The starting design was a 92-residue helical minibinder set against a four helix bundle protein from the Microgenomates group. All structures and changes in binding described here were computed, not measured.

Target sequence: MQKLVSGYRNLIVWKEAKKLTVLVYELTEKFPRSEDFALKGQMRRAAVSIMSQMAEGWLRRSSKDKLRYLEIAEGSLLELESQGEVAREVKYWNENDYLRFDSQRAKVGYLLFRYKSKIGR

Starting design: SELLERVERANTKEELEEAAAVLKRAYEEAKAAGDEARIAEIREAAFVLFKKMLARYLIDTDGVSTEEVEKRLNFDNELSPDDLDDFIELLD

Computed backbone of the complex, before any changes:
């Protein structure tokens, strides 16, 4: 059967990445306006990239091509992880904010690992 | 259920992957039989498996302590039935 063009929306990893992106927008809203084009903008861009790369890889025909896009998504996730630690260290996020972010990030990381493993089989 | 008990006993990476394989086979059989009650039981075990496998993953890759993992995973985020089905499809 031919895959639907938008079938990536049914992937748990994509849905959890979407939740992470929405959470990043929520948690960065309180950042100082001086961060609009720095940490805030960078974090939002990294989060959106995770989703975008998964969608792009969905339509690729070969597992090798799919894995390239998933590796880019994984890189964006690692970038976002580093940026979240900055948000904590500079006190933009309290402990609860950071744990909300990191819990969802960890979920996406694990699911991305499993999805890459499935594609690589 | 027997699947839930197996999942609850599994702790090592190898035990968790074995539980995952058993669970996925049971899921495929229940789905083929149209056994919705059995699928619902399997989803319950799958959610526990998901949390345990995620915890094991974090310990193995990030070197976090058990206590720290509990803090990270103490947020009570349910997965929908559709999400649990897709997670099961990701298993071996």
């Amino acid at each position: 059967m031919q895959k639907l063009v938008s079938g990536y929306r049914n992937l748990i990893v994509w849905k959890e990445a979407k939740k992470l992106t929405v959470l990043v927008y929520e948690l960065t809203e309180k950042f100082p306006r001086s961060e609009d084009f720095a940490l805030k903008g960078q974090m939002r861009r990294a989060a959106v990239s995770i989703m975008s790369q998964m969608a792009e890889g969905w339509l690729r025909r070969s597992s090798k091509d799919k894995l390239r896009y998933l590796e880019i998504a994984e890189g964006s996730l690692l970038e976002l992880e580093s940026q979240g630690e900055v948000a904590r260290e500079v006190k933009y996020w309290n402990e609860n904010d950071y744990l909300r972010f990191d819990s969802q990030r960890a979920k996406v990381g694990y699911l991305l690992f499993r999805y890459k493993s499935k594609i690589g089989r | 259920s027997e699947l839930l008990e197996r999942v609850e006993r599994a702790n090592t990476k190898e035990e968790l992957e074995e539980a995952a394989a058993v669970l996925k086979r049971a899921y495929e059989e229940a789905k083929a039989a149209g056994d919705e009650a059995r699928i619902a039981e399997i989803r319950e075990a799958a959610f526990v498996l998901f949390k345990k496998m995620l915890a094991r993953y974090l310990i193995d890759t990030d070197g976090v302590s058990t206590e720290e993992v509990e803090k990270r995973l103490n947020f009570d985020n349910e997965l929908s039935p559709d999400d649990l089905d897709d997670f099961i499809e990701l298993l071996d």

Binder helix 3 laid Phe50, Met53, Leu54, Tyr57 and Leu58 along the target helix spanning Ala106 to Phe113. Helix 4 and the following loop met target Leu99 to Lys107, while helix 5 and the tail reached target Ile12, Lys15 and Arg114 to Arg121. Each mutant of the binder was built on the running best and compared with it.

The mutation p.Leu91Asn replaced a tail leucine that only grazed target Arg114 and Arg121. Predicted binding was greatly reduced. Asn91 hydrogen-bonded to Arg114, but binder Glu17 lost its salt bridge to that arginine and binder Asp86 its hydrogen bond to the target Ile12 backbone. The leucine may have helped position the tail.

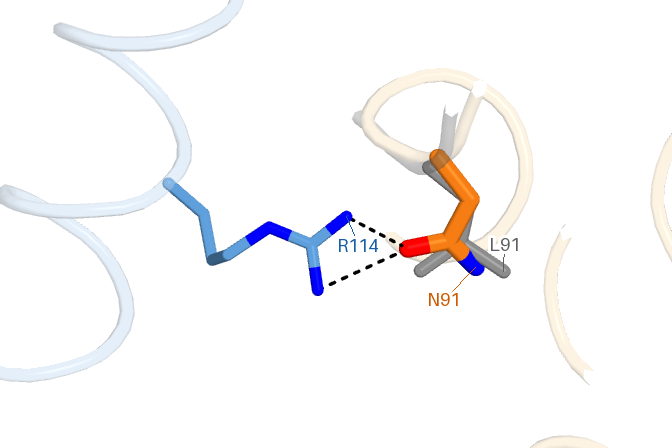
The p.Leu91Asn site beside target Arg114, with the old side chain gray, the new one orange and target residues blue. Throughout, dashed lines are the polar contacts of just the one model drawn; a bond that most other predictions lack is treated as absent in the text.

In p.Leu90Phe, the original helix 5 leucine rested against target Arg114, Tyr115 and Lys118, with a backbone hydrogen bond to Arg121. The mutant was a poorer predicted binder. Phe90 gave up Arg114 and reached target Leu11 and Ile12, suggesting that the rigid ring could not sit as leucine had.

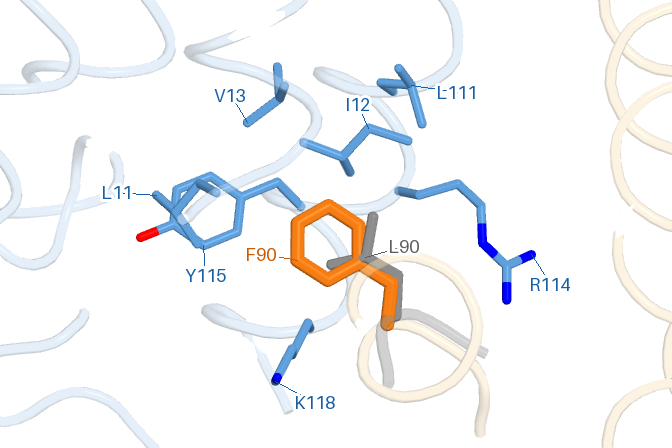
The p.Leu90Phe site among target Leu11, Ile12, Arg114, Tyr115 and Lys118.

The pair p.Tyr57Asp + p.Phe87Thr exchanged two aromatics: Tyr57 covered target Gly109, Tyr110 and Phe113, and Phe87 in helix 5 also met Tyr110. A large predicted loss followed, and the mutant could not be placed reliably on the target. Small polar groups probably suited this hydrophobic surface poorly, though neither mutation could be blamed individually.

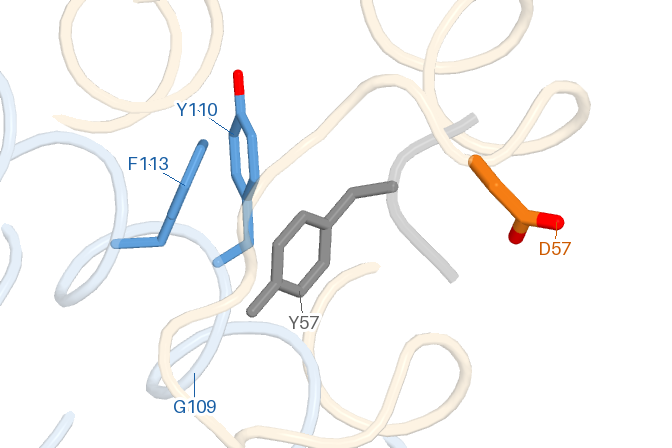
The p.Tyr57Asp site, overlaid on the earlier design's pose, with target Gly109, Tyr110 and Phe113.

With p.Leu91Val, the leucine skimming target Arg114 and Arg121 became a shorter, β-branched residue. Predicted affinity decreased. Val91 made a backbone hydrogen bond to Arg114, but binder Leu79 left target Ile12 and binder Phe87 left target Tyr110. Hydrophobicity alone was evidently not enough here.

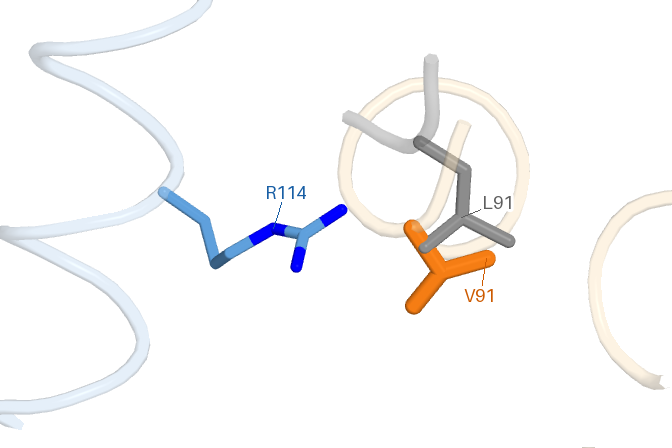
The p.Leu91Val site beside target Arg114.

The mutant p.Phe75Tyr + p.Glu89Arg altered a loop phenylalanine lying on target Leu99, Arg100 and Ser103, and a helix 5 glutamate with a backbone hydrogen bond to target Lys118. It was predicted to diminish binding. Tyr75 kept the ring's contacts and added a hydrogen bond to target Asn96, while Arg89 brought positive charge near Lys118. Repulsion was a plausible cause, but was not isolated.

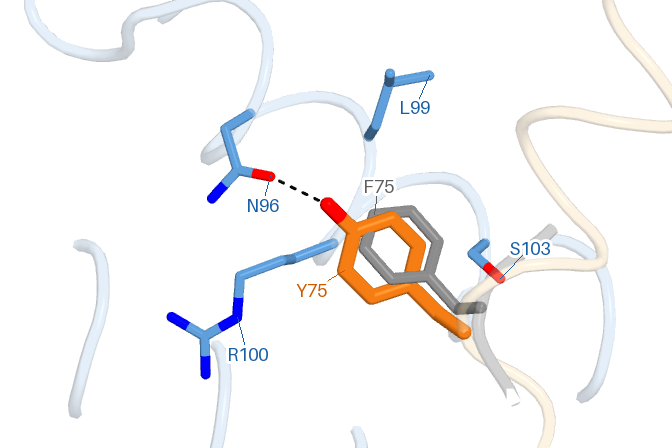
The p.Phe75Tyr site with target Asn96, Leu99, Arg100 and Ser103.

In p.Tyr57Leu + p.Asn77Leu, leucines replaced the tyrosine spanning target Gly109, Tyr110 and Phe113 and the loop asparagine against target Lys107. Predicted binding was reduced. Leu57 reached only Tyr110 and Leu77 hardly met Lys107. Either loss of coverage may have outweighed a new salt bridge between binder Lys71 and target Glu95.

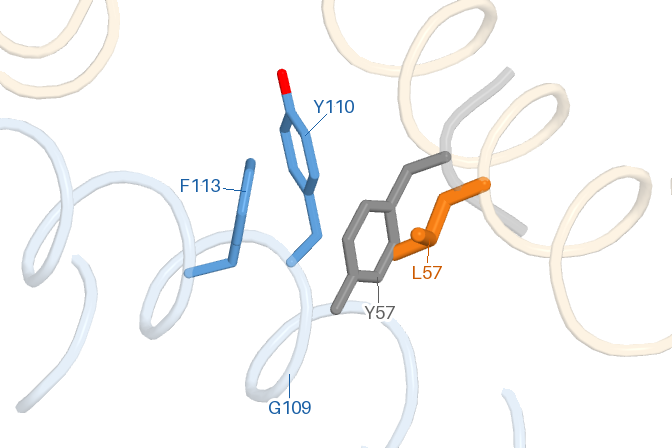
The p.Tyr57Leu site with target Gly109, Tyr110 and Phe113.

The combination p.Lys71Ala + p.Asp92Gly trimmed a helix 4 lysine that brushed target Leu99 and a terminal aspartate salt-bridged to target Arg121. Predicted binding was essentially unchanged. Ala71 still brushed Leu99, while Gly92 lost the bridge. An ion pair at a chain end, probably exposed to water, may have been worth little.

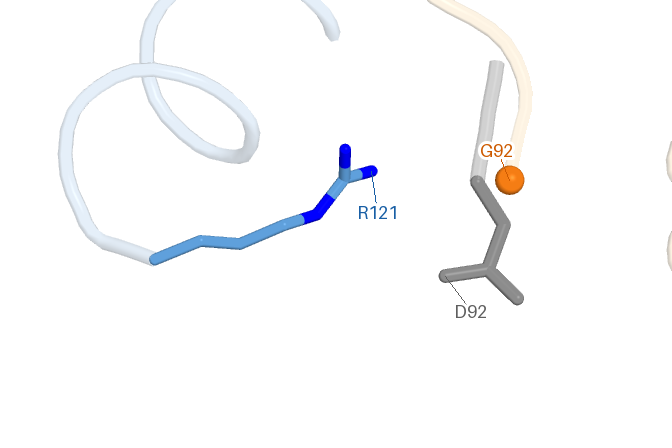
The p.Asp92Gly site beside target Arg121.

The mutant p.Phe75Trp + p.Leu90Lys changed the ring on target Leu99, Arg100 and Ser103 and the leucine against target Arg114, Tyr115 and Lys118. It was a much poorer predicted binder. Trp75 traded its site for target Lys107. Lys90 made backbone hydrogen bonds to Arg114 and Lys118 but lost Tyr115. Extra bulk at 75 and positive charge amid basic residues could both have contributed.

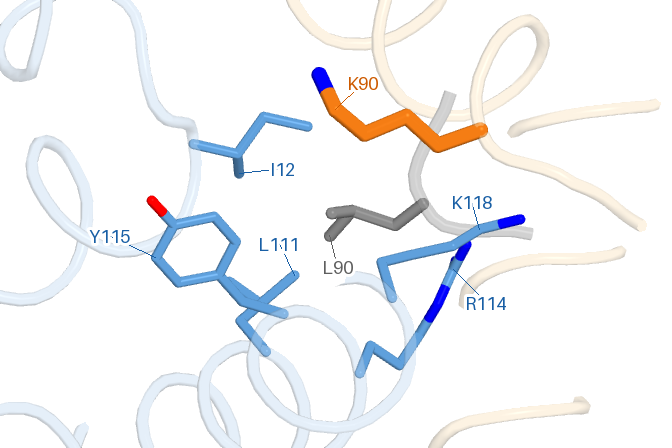
The p.Leu90Lys site with target Ile12, Leu111, Arg114, Tyr115 and Lys118.

Two helix 3 residues were shortened in p.Met53Ala + p.Thr61Ser: Met53 lay against target Tyr110, and Thr61 had no persistent partner on the target. The result was a predicted loss. Ala53 still touched Tyr110 and Ser61 remained free, but binder Glu17 lost target Arg114 and binder Phe75 slid from target Leu99 and Arg100 to Lys107. Thinner packing may have loosened the fit.

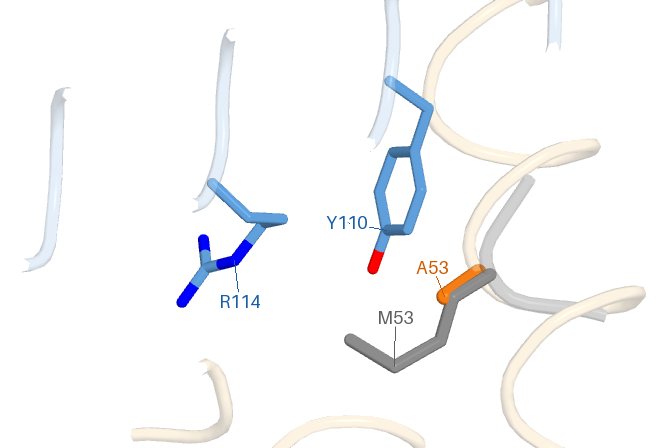
The p.Met53Ala site with target Tyr110 and Arg114.

In p.Arg72Gln + p.Phe87Met, the original helix 4 arginine formed a salt bridge with target Asp102 and a backbone hydrogen bond to Ser103, near the like-charged Arg105, while Phe87 met target Tyr110. Predicted affinity decreased sharply. Gln72 kept the backbone bond but offered Asp102 only a neutral hydrogen bond, and Met87 left Tyr110 for target Ile12. Losing the ion pair, the aromatic contact or both could explain this.

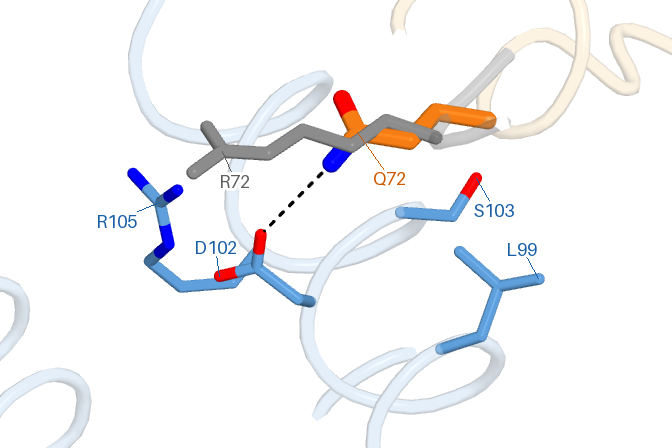
The p.Arg72Gln site with target Leu99, Asp102, Ser103 and Arg105.

The mutation p.Leu91Phe enlarged the tail residue at the fringe of target Arg114 and Arg121. Predicted binding was reduced. Phe91 leaned on Arg114 and binder Phe87 gained target Leu111, while binder Leu54 lost target Lys107. With polar, smaller and larger replacements all disfavored, leucine's shape seemed to matter, although its sparse contacts did not show why.

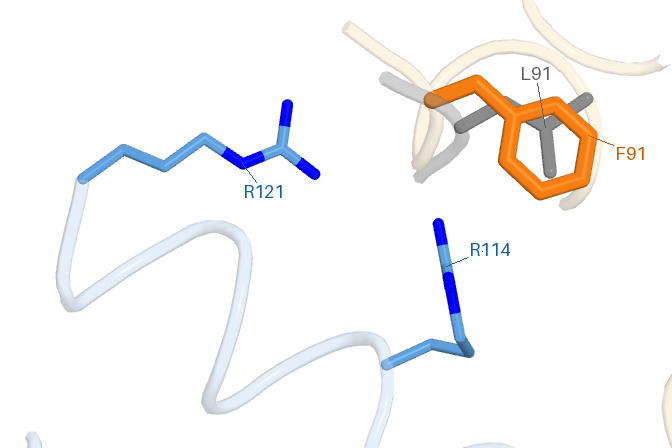
The p.Leu91Phe site with target Arg114 and Arg121.

The pair p.Glu18Arg + p.Thr61Val changed residues in helices 2 and 3, neither in lasting contact with the target. Predicted binding was improved, and this mutant became the running best. Neither new residue engaged the target. Binder Lys71 settled against target Leu99, binder Arg72 swapped its backbone bond to target Ser103 for packing, and binder Phe75 moved from Leu99 to target Lys107. These shifts did not clearly explain the gain, which may have been indirect and could not be assigned to either mutation.

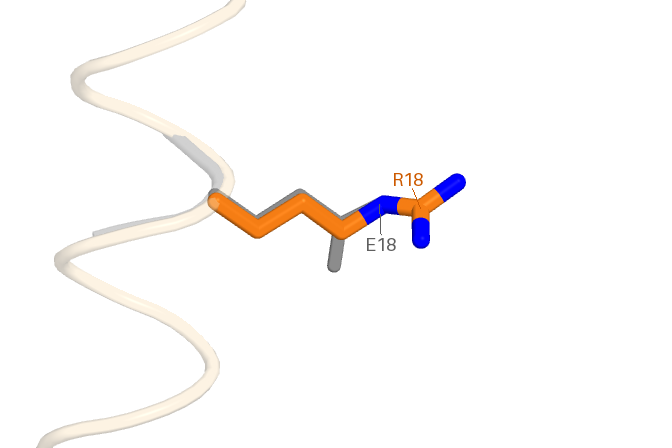
The p.Glu18Arg site, with no target residue near enough to be drawn.

On this background, p.Leu58Met replaced the helix 3 leucine resting on target Ala106. A predicted gain resulted, and the mutation was carried forward with the previous two. Met58 kept Ala106, binder Arg72 regained its backbone bond to target Ser103, and binder Phe75 returned from target Lys107 to Leu99 and Arg100. The flexible, unbranched methionine may have fitted better over the small alanine, letting its neighbors settle.

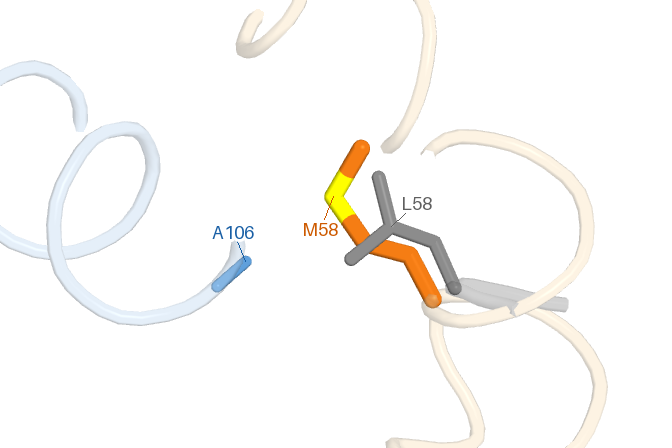
The p.Leu58Met site beside target Ala106.

The mutation p.Tyr57Met removed a ring that covered target Gly109, Tyr110 and Phe113 and now also hydrogen-bonded to the Gly109 backbone. Predicted binding was greatly reduced. Met57 retained Gly109 and Tyr110 but lost Phe113 and the hydrogen bond. Glycine leaves a flat, open patch on a helix, which a broad ring with a hydroxyl probably suited best, consistent with both earlier mutants at this position.

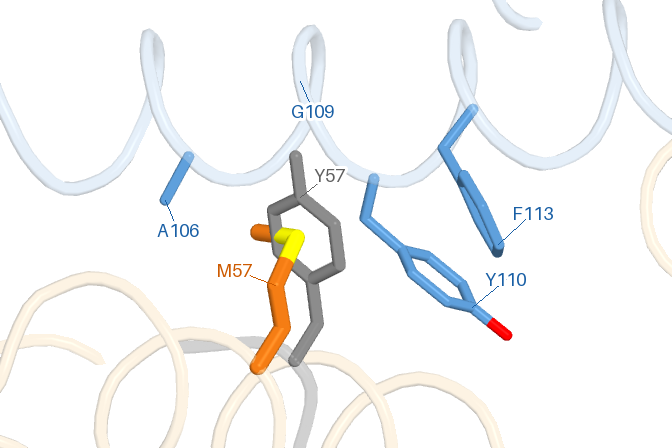
The p.Tyr57Met site with target Ala106, Gly109, Tyr110 and Phe113.

With p.Glu89Asp, an acid that made only slight contact with target Lys118 in the running best was shortened. Predicted affinity stayed about level, and the mutation was not kept. Asp89 formed a salt bridge with Lys118, but the cost of shedding water may have offset the attraction.

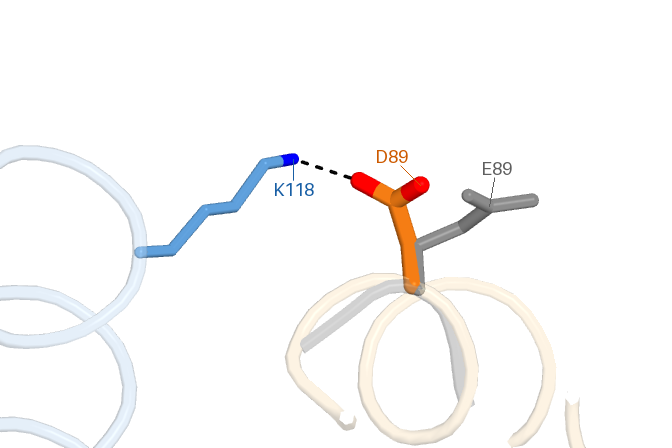
The p.Glu89Asp site beside target Lys118.

The mutation p.Leu90Ala cut back the side chain lodged against target Arg114, Tyr115 and Lys118. It was predicted to diminish binding. Ala90 made only a backbone hydrogen bond to Arg114, and binder Glu17 lost its bridge to that residue. A methyl group was presumably too small to cover the tyrosine ring and the hydrocarbon stems of the basic residues.

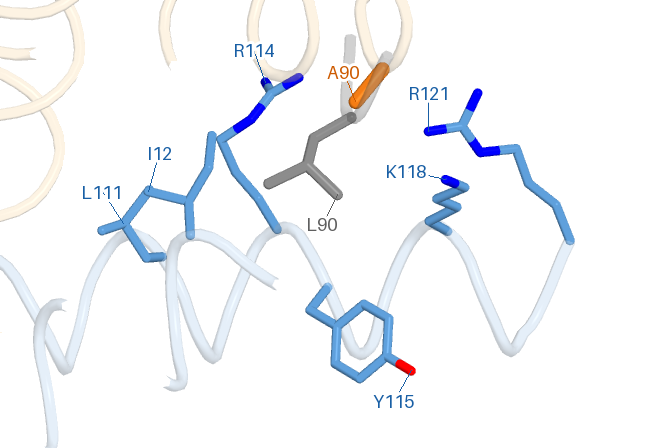
The p.Leu90Ala site with target Arg114, Tyr115, Lys118 and Arg121.

In p.Leu90His, an imidazole replaced the same leucine, which also held target Arg121 through a backbone hydrogen bond. The predicted loss was large. His90 touched target Tyr115 and Lys118 but not Arg114, and both it and binder Leu91 lost backbone bonds to Arg121. Taken with phenylalanine, lysine and alanine, this suggested a site suited to a medium-sized, nonpolar aliphatic group.

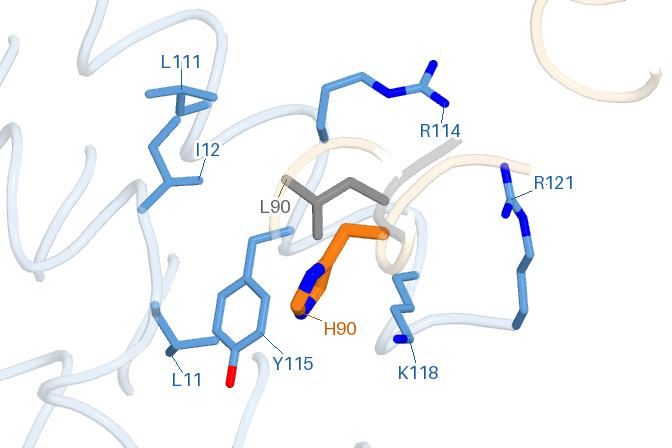
The p.Leu90His site with target Leu11, Ile12, Arg114, Tyr115, Lys118 and Arg121.

The mutation p.Glu78Gln neutralized a loop glutamate that scarcely reached target Lys19. Predicted binding was about the same, and the running best stood. Gln78 had no regular target contact, and binder Asn77 lost a hydrogen bond to target Lys107. Both interactions were probably peripheral.

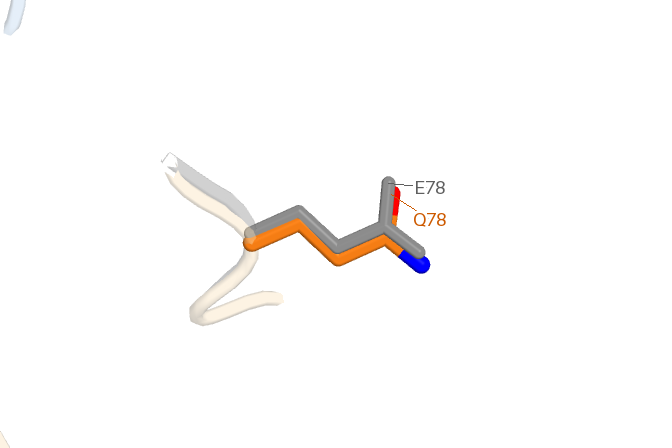
The p.Glu78Gln site, with no target residue close enough to be shown.

The best design overall carried p.Glu18Arg + p.Leu58Met + p.Thr61Val. It was a far better predicted binder than the starting design, and its interface was modelled with confidence.

Final design: SELLERVERANTKEELERAAAVLKRAYEEAKAAGDEARIAEIREAAFVLFKKMLARYMIDVDGVSTEEVEKRLNFDNELSPDDLDDFIELLD

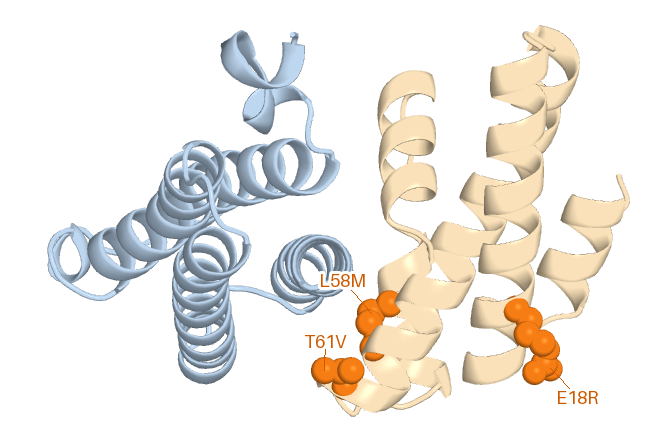
The whole final complex, with the target pale blue, the binder pale orange and side chains that differ from the start as orange spheres.

The predictions favored a hydrophobic binder surface along target Ala106 to Phe113, centered on Tyr110 and supplied by binder Phe50, Met53, Leu54, Tyr57, Met58 and Phe87. Single mutations gave the clearest preferences: tyrosine at binder position 57 over target Gly109 and Phe113, methionine at 58 over target Ala106, leucine at 90 against target Arg114, Tyr115 and Lys118, and leucine beside it at 91. Paired mutations supported, less firmly, phenylalanines at 75 and 87, an arginine at 72 facing target Asp102, and the non-contacting Arg18 and Val61 together.

Binder acids Glu17, Asp62 and Asp83 complemented target Arg114, Arg105 and Lys15 in the final model but were never varied, and gaining or losing a salt bridge at 89 or 92 made little predicted difference. The predictions disfavored removing the ring at 57, placing a smaller, aromatic or polar residue at 90 or 91 and, more tentatively, bringing positive charge near target Lys118. New hydrogen bonds did not rescue mutants that gave up well-fitted nonpolar contacts.